# Side-chain edits in a minibinder against MsrA 2

The target was peptide methionine sulfoxide reductase MsrA 2: MTKEYATLAGGCFWCMVKPFTSYPGIKSVVSGYSGGHVDNPTYEQVCTNQTGHVEAVQITFDPEVTSFENILDIYFKTFDPTDDQGQFFDRGESYQPVIFYHDEHQKKAAEFKKQQLNEQGIFKKPVITPIKPYKNFYPAEDYHQDYYKKNPVHYYQYQRGSGRKAFIESHWGNQNA

The starting binder was a helical miniprotein of 66 residues: SRERRLREIRELTIFLRNFAAKHNEAARRRRATGDGQAKDDYRAYMEIQRPNMERAIGMIEALLRQ

Modelled complex:
Amino acid sequence: MTKEYATLAGGCFWCMVKPFTSYPGIKSVVSGYSGGHVDNPTYEQVCTNQTGHVEAVQITFDPEVTSFENILDIYFKTFDPTDDQGQFFDRGESYQPVIFYHDEHQKKAAEFKKQQLNEQGIFKKPVITPIKPYKNFYPAEDYHQDYYKKNPVHYYQYQRGSGRKAFIESHWGNQNA
Amino acid sequence: SRERRLREIRELTIFLRNFAAKHNEAARRRRATGDGQAKDDYRAYMEIQRPNMERAIGMIEALLRQ
């Protein structure tokens, strides 16, 4: 049984789970913290913007069914890739988008996808999403996992209130988010 | 230890300031918009922040009683 990992940040990790869960070849999507220097951080610590961590998801996938490239196609429809200082209403270090590559193939795939998006001219500003080497991933507290299932009304209100839903709709139309 | 408690209080205070800033900015935007749907959306965003701030306050109070 083969499996690979994708570690991706696009702002609030509550919003980064549902887009992947029904896609063929996705084994799991876990909300967590990545890229920082504090081991085993709490939500409260990460939200201080002093740990170096961003909110992220780690996706486990079957490479015989899907690919990192297919996951990136979904990923870039979930956030504002022209904004690296936060996402929508959520500002600061912990909400910065990042692609954490696990190997050279993922690095090159991410670089190529950014080039394609810039050439297509879908966004009014350059696609500037950081690409960084994978370092660590710490799963978030249980109440953060699968937030869209556990708190569907709050999930919807958050997407609307943060401005994420409007952004996605204006660039990609109605998405299964 | 006393030093660990003080560090935790400091971290919770920073957390509170960040969440209060998010709440207050949404409130400003809610007052500024004439769009009814936008007003509802900003109110919903504010409601999500409030439990996090209340929890952090309770945690600080508990640490101060030790």

The binder met the site with two helices. Helix 1 ran from a helical stretch of the target, including Tyr43, Glu44, Cys47 and Thr48, to the target's loop residues Phe89, Asp90 and Tyr95. Helix 2 also reached that loop, and lay against target Trp14 and the helical segment from Gln157 to Ser162.

Every structure and outcome here was computed rather than measured, so effects on binding are at best plausible estimates. Each design carried one edit and was compared with the template, meaning the best design up to that point.

## 1. Phe15Ala

Phe15Ala scored below the starting template. On binder helix 1, the phenylalanine had rested against target Tyr43, Glu44 and Cys47, whereas alanine only grazed Glu44, Cys47 and Thr48. A methyl group probably left bare much of the surface that the ring had covered. Phe15 stayed.

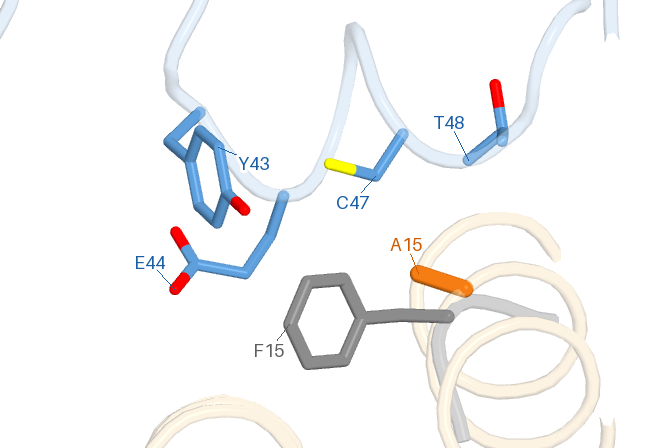
Phe15Ala is shown with the old side chain in gray, the new one in orange, and target Tyr43, Glu44, Cys47 and Thr48 in blue. Throughout, dashed lines are the polar contacts of just the one model drawn; the discussion ignores those that don't recur across predictions.

## 2. Asn18His

Asn18His was predicted to impair binding and was dropped. The helix 1 asparagine had formed a hydrogen bond to the backbone of target Cys47. Histidine made only glancing contact with target Cys47, Asn49, Arg91 and Tyr95. New packing elsewhere, of binder Tyr42 on target Phe89 and binder Ile48 on target His154, apparently did not make up for the lost bond.

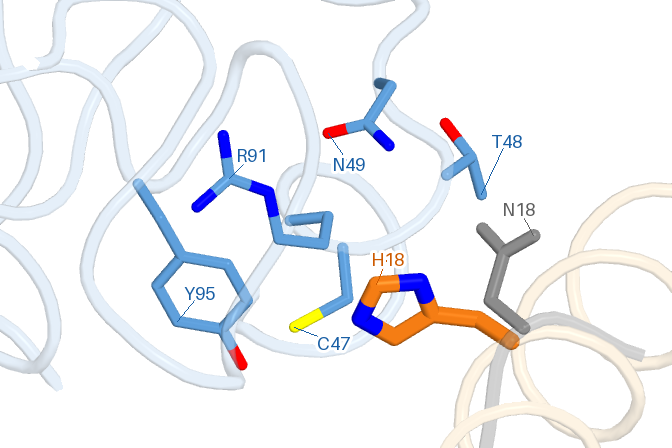
Asn18His is shown among target Cys47, Asn49, Arg91 and Tyr95.

## 3. Met59Lys

Met59Lys was superior by the score and became the template. Methionine, on helix 2, had no consistent contact with the target, but lysine lay against target Glu44 and formed a salt bridge with it. A long side chain with a positive tip is well suited to reaching a surface carboxylate.

Binder Arg55 meanwhile gave up its own salt bridge to Glu44 and settled against target Tyr143, and binder Ile48 gained contact with target His154. The benefit may have come from this whole rearrangement, since Glu44 had merely changed partners.

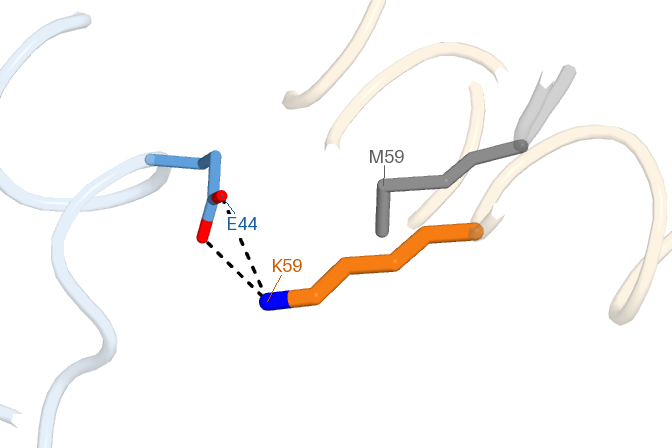
Met59Lys is shown beside target Glu44.

## 4. Gln37Tyr

Gln37Tyr scored about level with the template. In this comparison, both glutamine and tyrosine only brushed target Arg160 from helix 2. The larger ring found no new partner, consistent with the unchanged outcome, and Gln37 was retained.

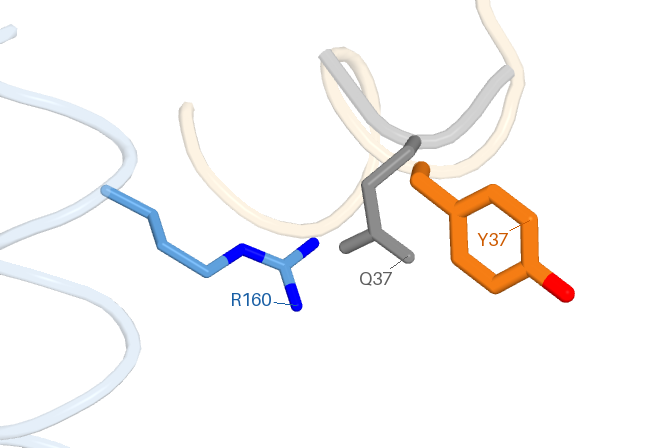
Gln37Tyr is shown with target Arg160.

## 5. Phe19Tyr

Phe19Tyr was inferior by the score. Phenylalanine on helix 1 had leaned on target Tyr43 and Cys47, while tyrosine held no lasting contact. The added hydroxyl needs both room and a polar partner, and it may have lacked them in this pose. The template kept Phe19.

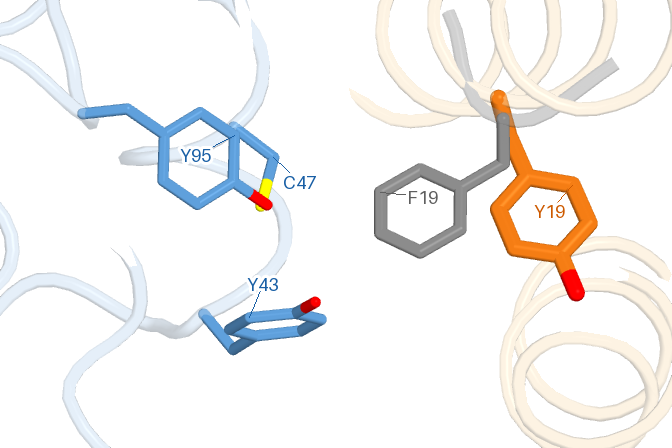
Phe19Tyr is shown near target Tyr43, Cys47 and Tyr95.

## 6. Asn18Gln

Asn18Gln scored below the template and was set aside. Glutamine carries the same amide one carbon farther out. It exchanged the hydrogen bond to the target's Cys47 backbone for one to the Thr48 backbone, and also packed against Thr48. Together with the histidine result, this suggests that asparagine's particular reach to Cys47 mattered more than simply having a hydrogen bond.

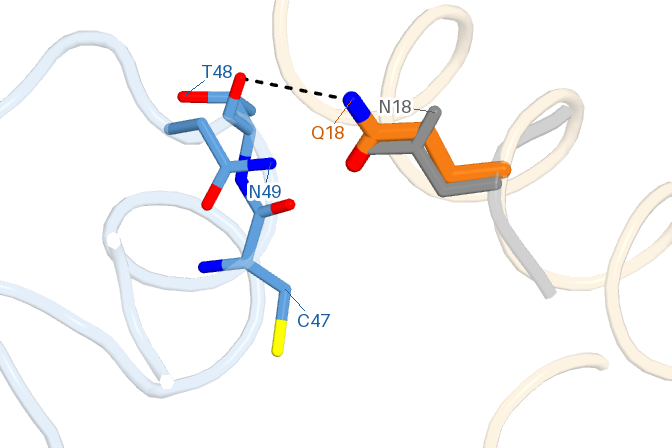
Asn18Gln is shown alongside target Cys47, Thr48 and Asn49.

## 7. Tyr45Met

Tyr45Met was predicted to improve binding and was carried forward with Lys59. The helix 2 tyrosine had contacted target Phe89 and Tyr158 and hydrogen-bonded to Asp90. Methionine lost that bond, kept both aromatic neighbors and added target Gly161. Binder Lys22, Asp41 and Tyr42 gained packing on target Phe89, Gln157 and Gly161, respectively, while binder Ala26 lost contact with Phe89.

A flexible, sulfur-containing chain often fits well among aromatic rings, and here it may have let the surrounding residues settle more snugly.

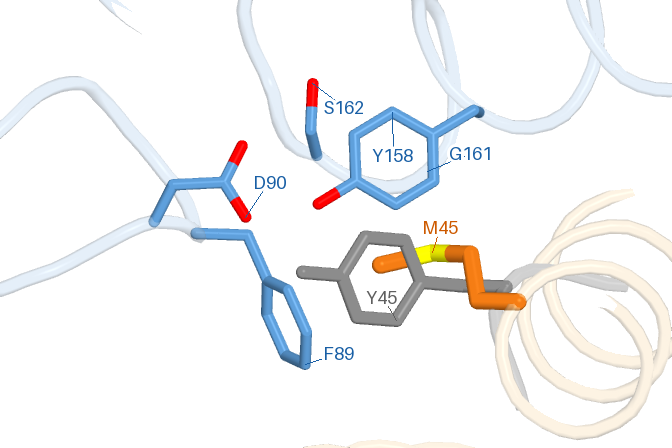
Tyr45Met is shown with target Phe89, Asp90, Tyr158 and Gly161.

## 8. Ile14Ala

Ile14Ala was inferior to the new template by the score, so isoleucine remained. Both side chains touched target Thr48 from helix 1, and the contacts alone do not explain the difference. Isoleucine may simply have buried more surface against the same partner.

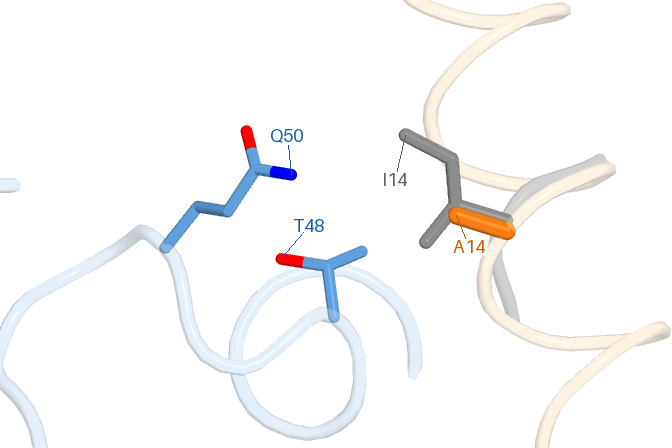
Ile14Ala is shown next to target Thr48 and Gln50.

## 9. Ala44Asn

Ala44Asn left the score essentially unchanged and was not adopted. Alanine on helix 2 had sat against target Gln157. Asparagine kept that contact, packed against target His154 and hydrogen-bonded to its side chain and backbone. Nearby, binder Asp41 shifted its packing from target Gln157 to Gly161, binder Tyr42 lost Gly161, and binder Met45 gained target Ser162. Polar groups must shed water to pair up, which may be why the added bonds brought no net gain.

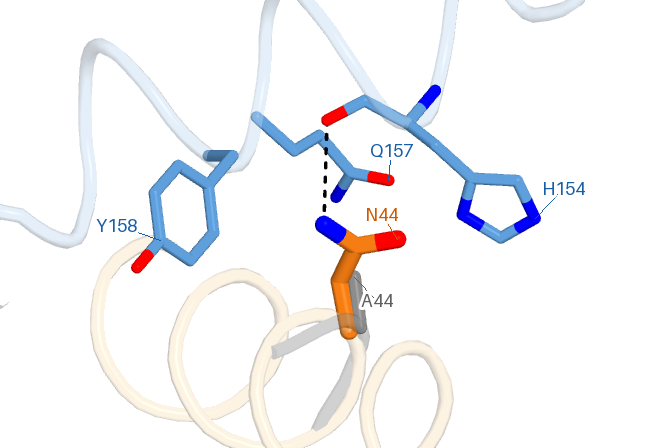
Ala44Asn is shown with target His154, Gln157 and Tyr158.

## 10. Asp41Pro

Asp41Pro was predicted to impair binding. On helix 2, aspartate had lain against target Gln157 and Arg160 and formed a salt bridge with the arginine. Proline merely skimmed target Gly161. Binder Gln37 lost a hydrogen bond it made to Arg160 in this template, and binder Phe19 lost contact with target Tyr43 and Cys47.

Binder Ala26, Met45 and Asn52 did gain packing on target Phe89, Ser162 and Tyr43, respectively. The lost charge pair probably outweighed this, and proline, which lacks a backbone NH, may also have disturbed the helix. Asp41 stayed.

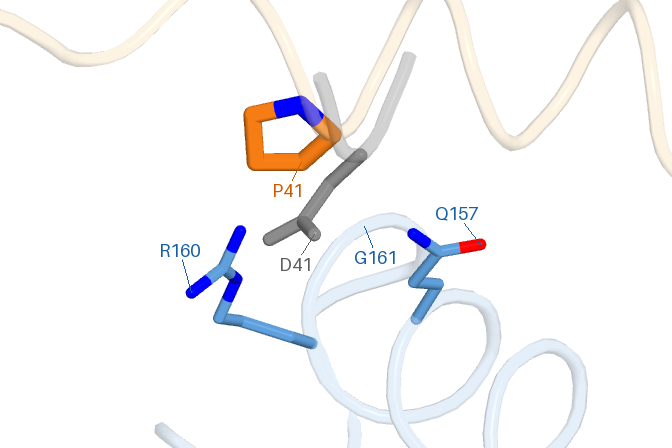
Asp41Pro is shown near target Gln157, Arg160 and Gly161.

## 11. Met45Ser

Met45Ser scored far below the template and was discarded. Methionine had fitted against target Phe89, Tyr158 and Gly161, but serine scarcely reached the rings. Binder Gln37 lost its hydrogen bond to target Arg160, binder Tyr42 left target Gly161, and binder Asp41 traded target Gln157 for Gly161. Since tyrosine had also reached both rings, the position seems to need nonpolar bulk, which a short polar side chain cannot supply.

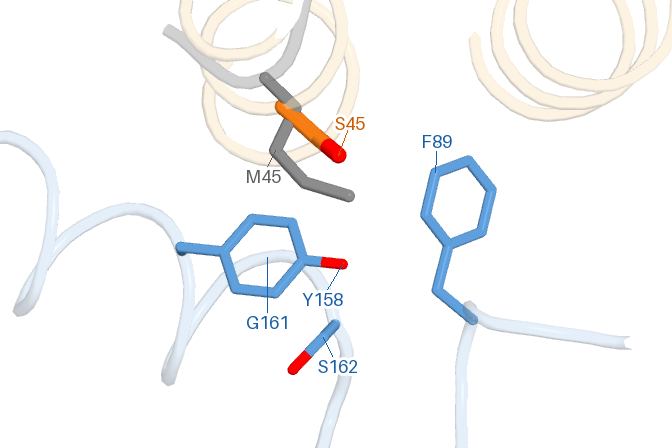
Met45Ser is shown among target Phe89, Tyr158, Gly161 and Ser162.

## 12. Tyr42Phe

With Tyr42Phe, predicted binding stayed about the same. Either ring on helix 2 rested on target Gly161, suggesting that the hydroxyl contributed little. The template retained Tyr42.

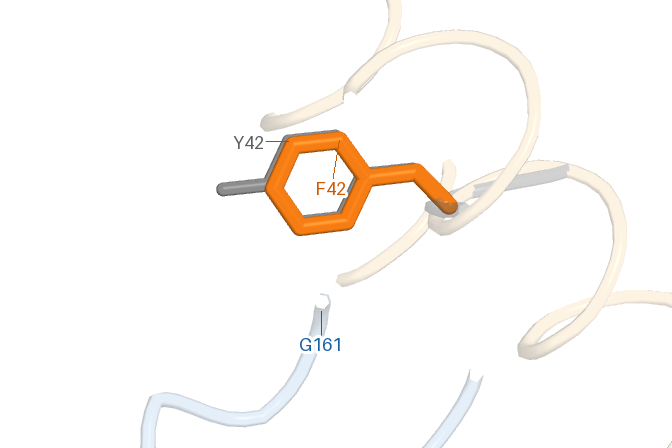
Tyr42Phe is shown beside target Gly161.

## 13. Phe19Tyr

Phe19Tyr, now made in the template containing Met45, scored on a par with it and was not kept. Tyrosine lost phenylalanine's contact with target Cys47, but this time stayed against target Tyr43 and hydrogen-bonded to it, perhaps an even trade. The template differed from that of design 5 only at position 45, so an edit's predicted effect may depend on a residue in the other helix.

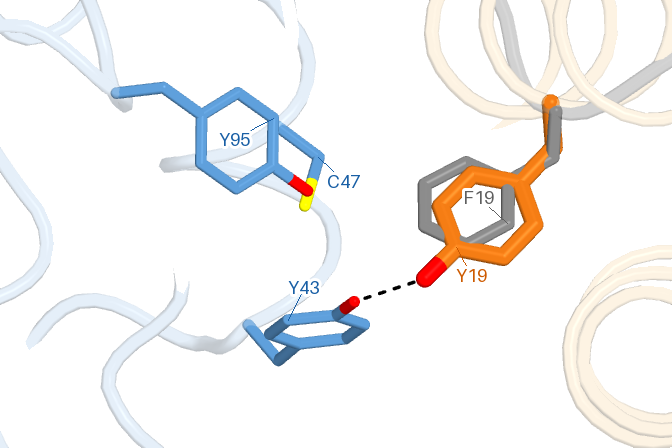
Phe19Tyr is shown with target Tyr43, Cys47 and Tyr95.

## 14. Pro51Glu

Pro51Glu scored above the template and joined Met45 and Lys59 in the new one. Proline had made no stable contact, and glutamate came only into faint contact with target His154. Elsewhere, binder Arg55 gained a hydrogen bond to target Tyr143, and binder Ala26 regained target Phe89. Glutamate's own contact explains little. More plausibly, replacing a proline within helix 2 allowed a more regular helix that placed other side chains better.

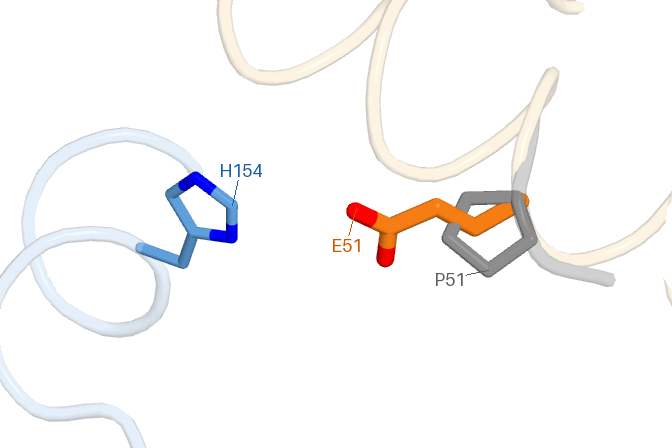
Pro51Glu is shown near target His154.

## 15. Phe15Tyr

Phe15Tyr was inferior by the score, and Phe15 remained. Tyrosine covered the same target residues, Tyr43, Glu44 and Cys47, so the local contacts offer no clear explanation. Binder Arg55 did lose its hydrogen bond to target Tyr143, which may indicate a small shift caused by the hydroxyl. With alanine also scoring lower, a plain aromatic ring seemed the best fit tried here.

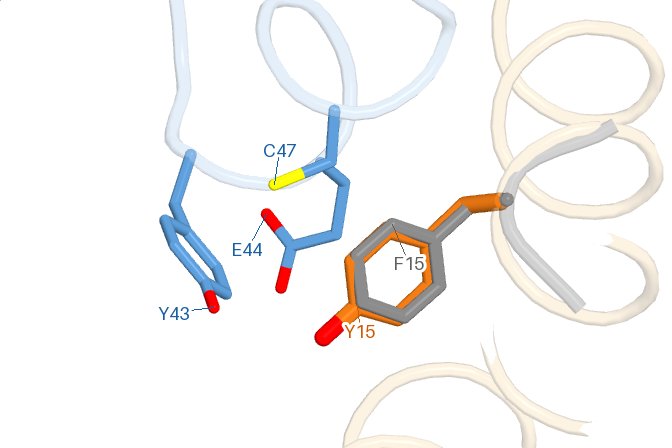
Phe15Tyr is shown alongside target Tyr43, Glu44 and Cys47.

## 16. Lys22His

Lys22His made no clear difference to the score and was not carried forward. The helix 1 lysine had packed against target Phe89, formed a salt bridge with Asp90 and hydrogen-bonded to Tyr95. Histidine only grazed Phe89, and binder Ile48 lost contact with target Tyr158. The contacts do not explain why these losses cost so little.

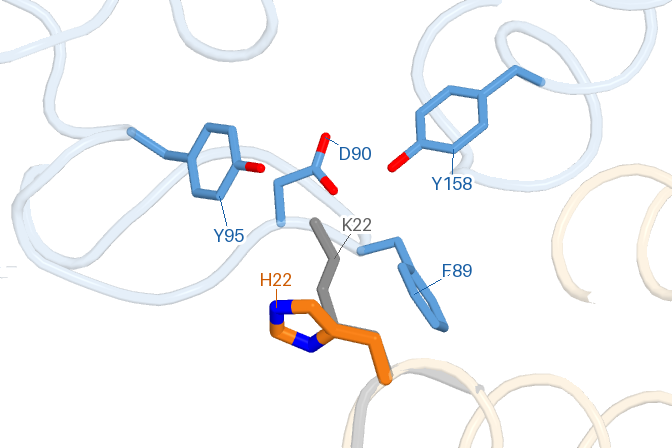
Lys22His is shown with target Phe89, Asp90, Tyr95 and Tyr158.

## 17. Asp41His

Asp41His was predicted to impair binding severely, and the template stood. The variant could not be placed reliably on the target, so its contacts are unknown. Histidine is bulkier than aspartate and lacks the negative charge that had paired with target Arg160. Proline had removed that charge too, which points to the salt bridge, although crowding near target Gln157 and Arg160 could have added to the loss here.

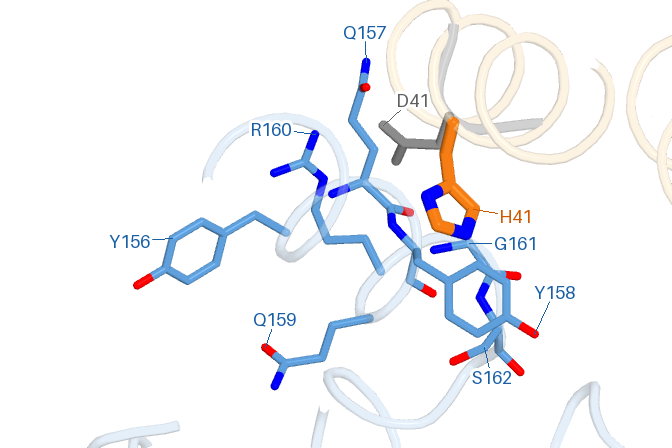
Asp41His is shown laid onto the template's pose, with target residues Tyr156 through Ser162.

## The best design and what the target wants

The best of the series was design 14, Tyr45Met/Pro51Glu/Met59Lys: SRERRLREIRELTIFLRNFAAKHNEAARRRRATGDGQAKDDYRAMMEIQRENMERAIGKIEALLRQ

It scored far above the starting binder, and its interface was predicted with confidence.

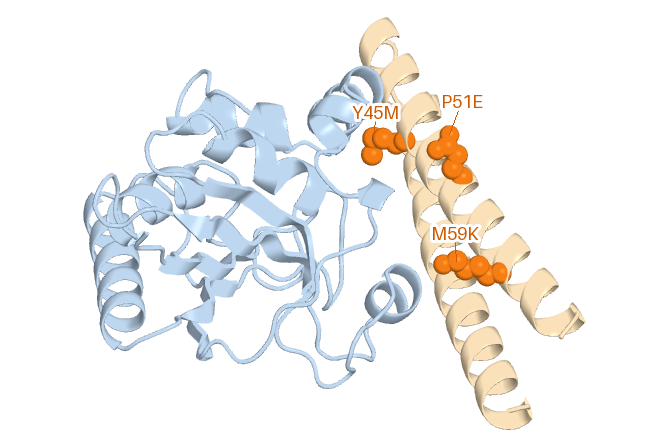
The final complex is shown with the target in pale blue, the binder in pale orange and the Tyr45Met/Pro51Glu/Met59Lys side chains as orange spheres.

On binder helix 2, the predictions favored a long, flexible, nonpolar side chain at position 45, against target Phe89 and Tyr158, and aspartate at 41, opposite target Arg160. The largest losses came at these positions. They also favored lysine at 59 to pair with target Glu44, and glutamate over proline at 51. Binder Ile48 covered target Trp14, His154 and Tyr158, but was never varied.

On helix 1, the predictions favored phenylalanine at 15 against target Tyr43, Glu44 and Cys47, asparagine at 18 to reach the Cys47 backbone, and isoleucine at 14 beside target Thr48. Phenylalanine was the safer choice at 19.

They disfavored shrinking binder positions 14, 15 or 45 to small side chains, enlarging 18, adding a hydroxyl at 15, removing the charge at 41, and having proline at 41 or 51. The edits tried at 22, 37, 42 and 44 were tolerated without gain, and extra hydrogen bonds alone did not ensure better predicted binding.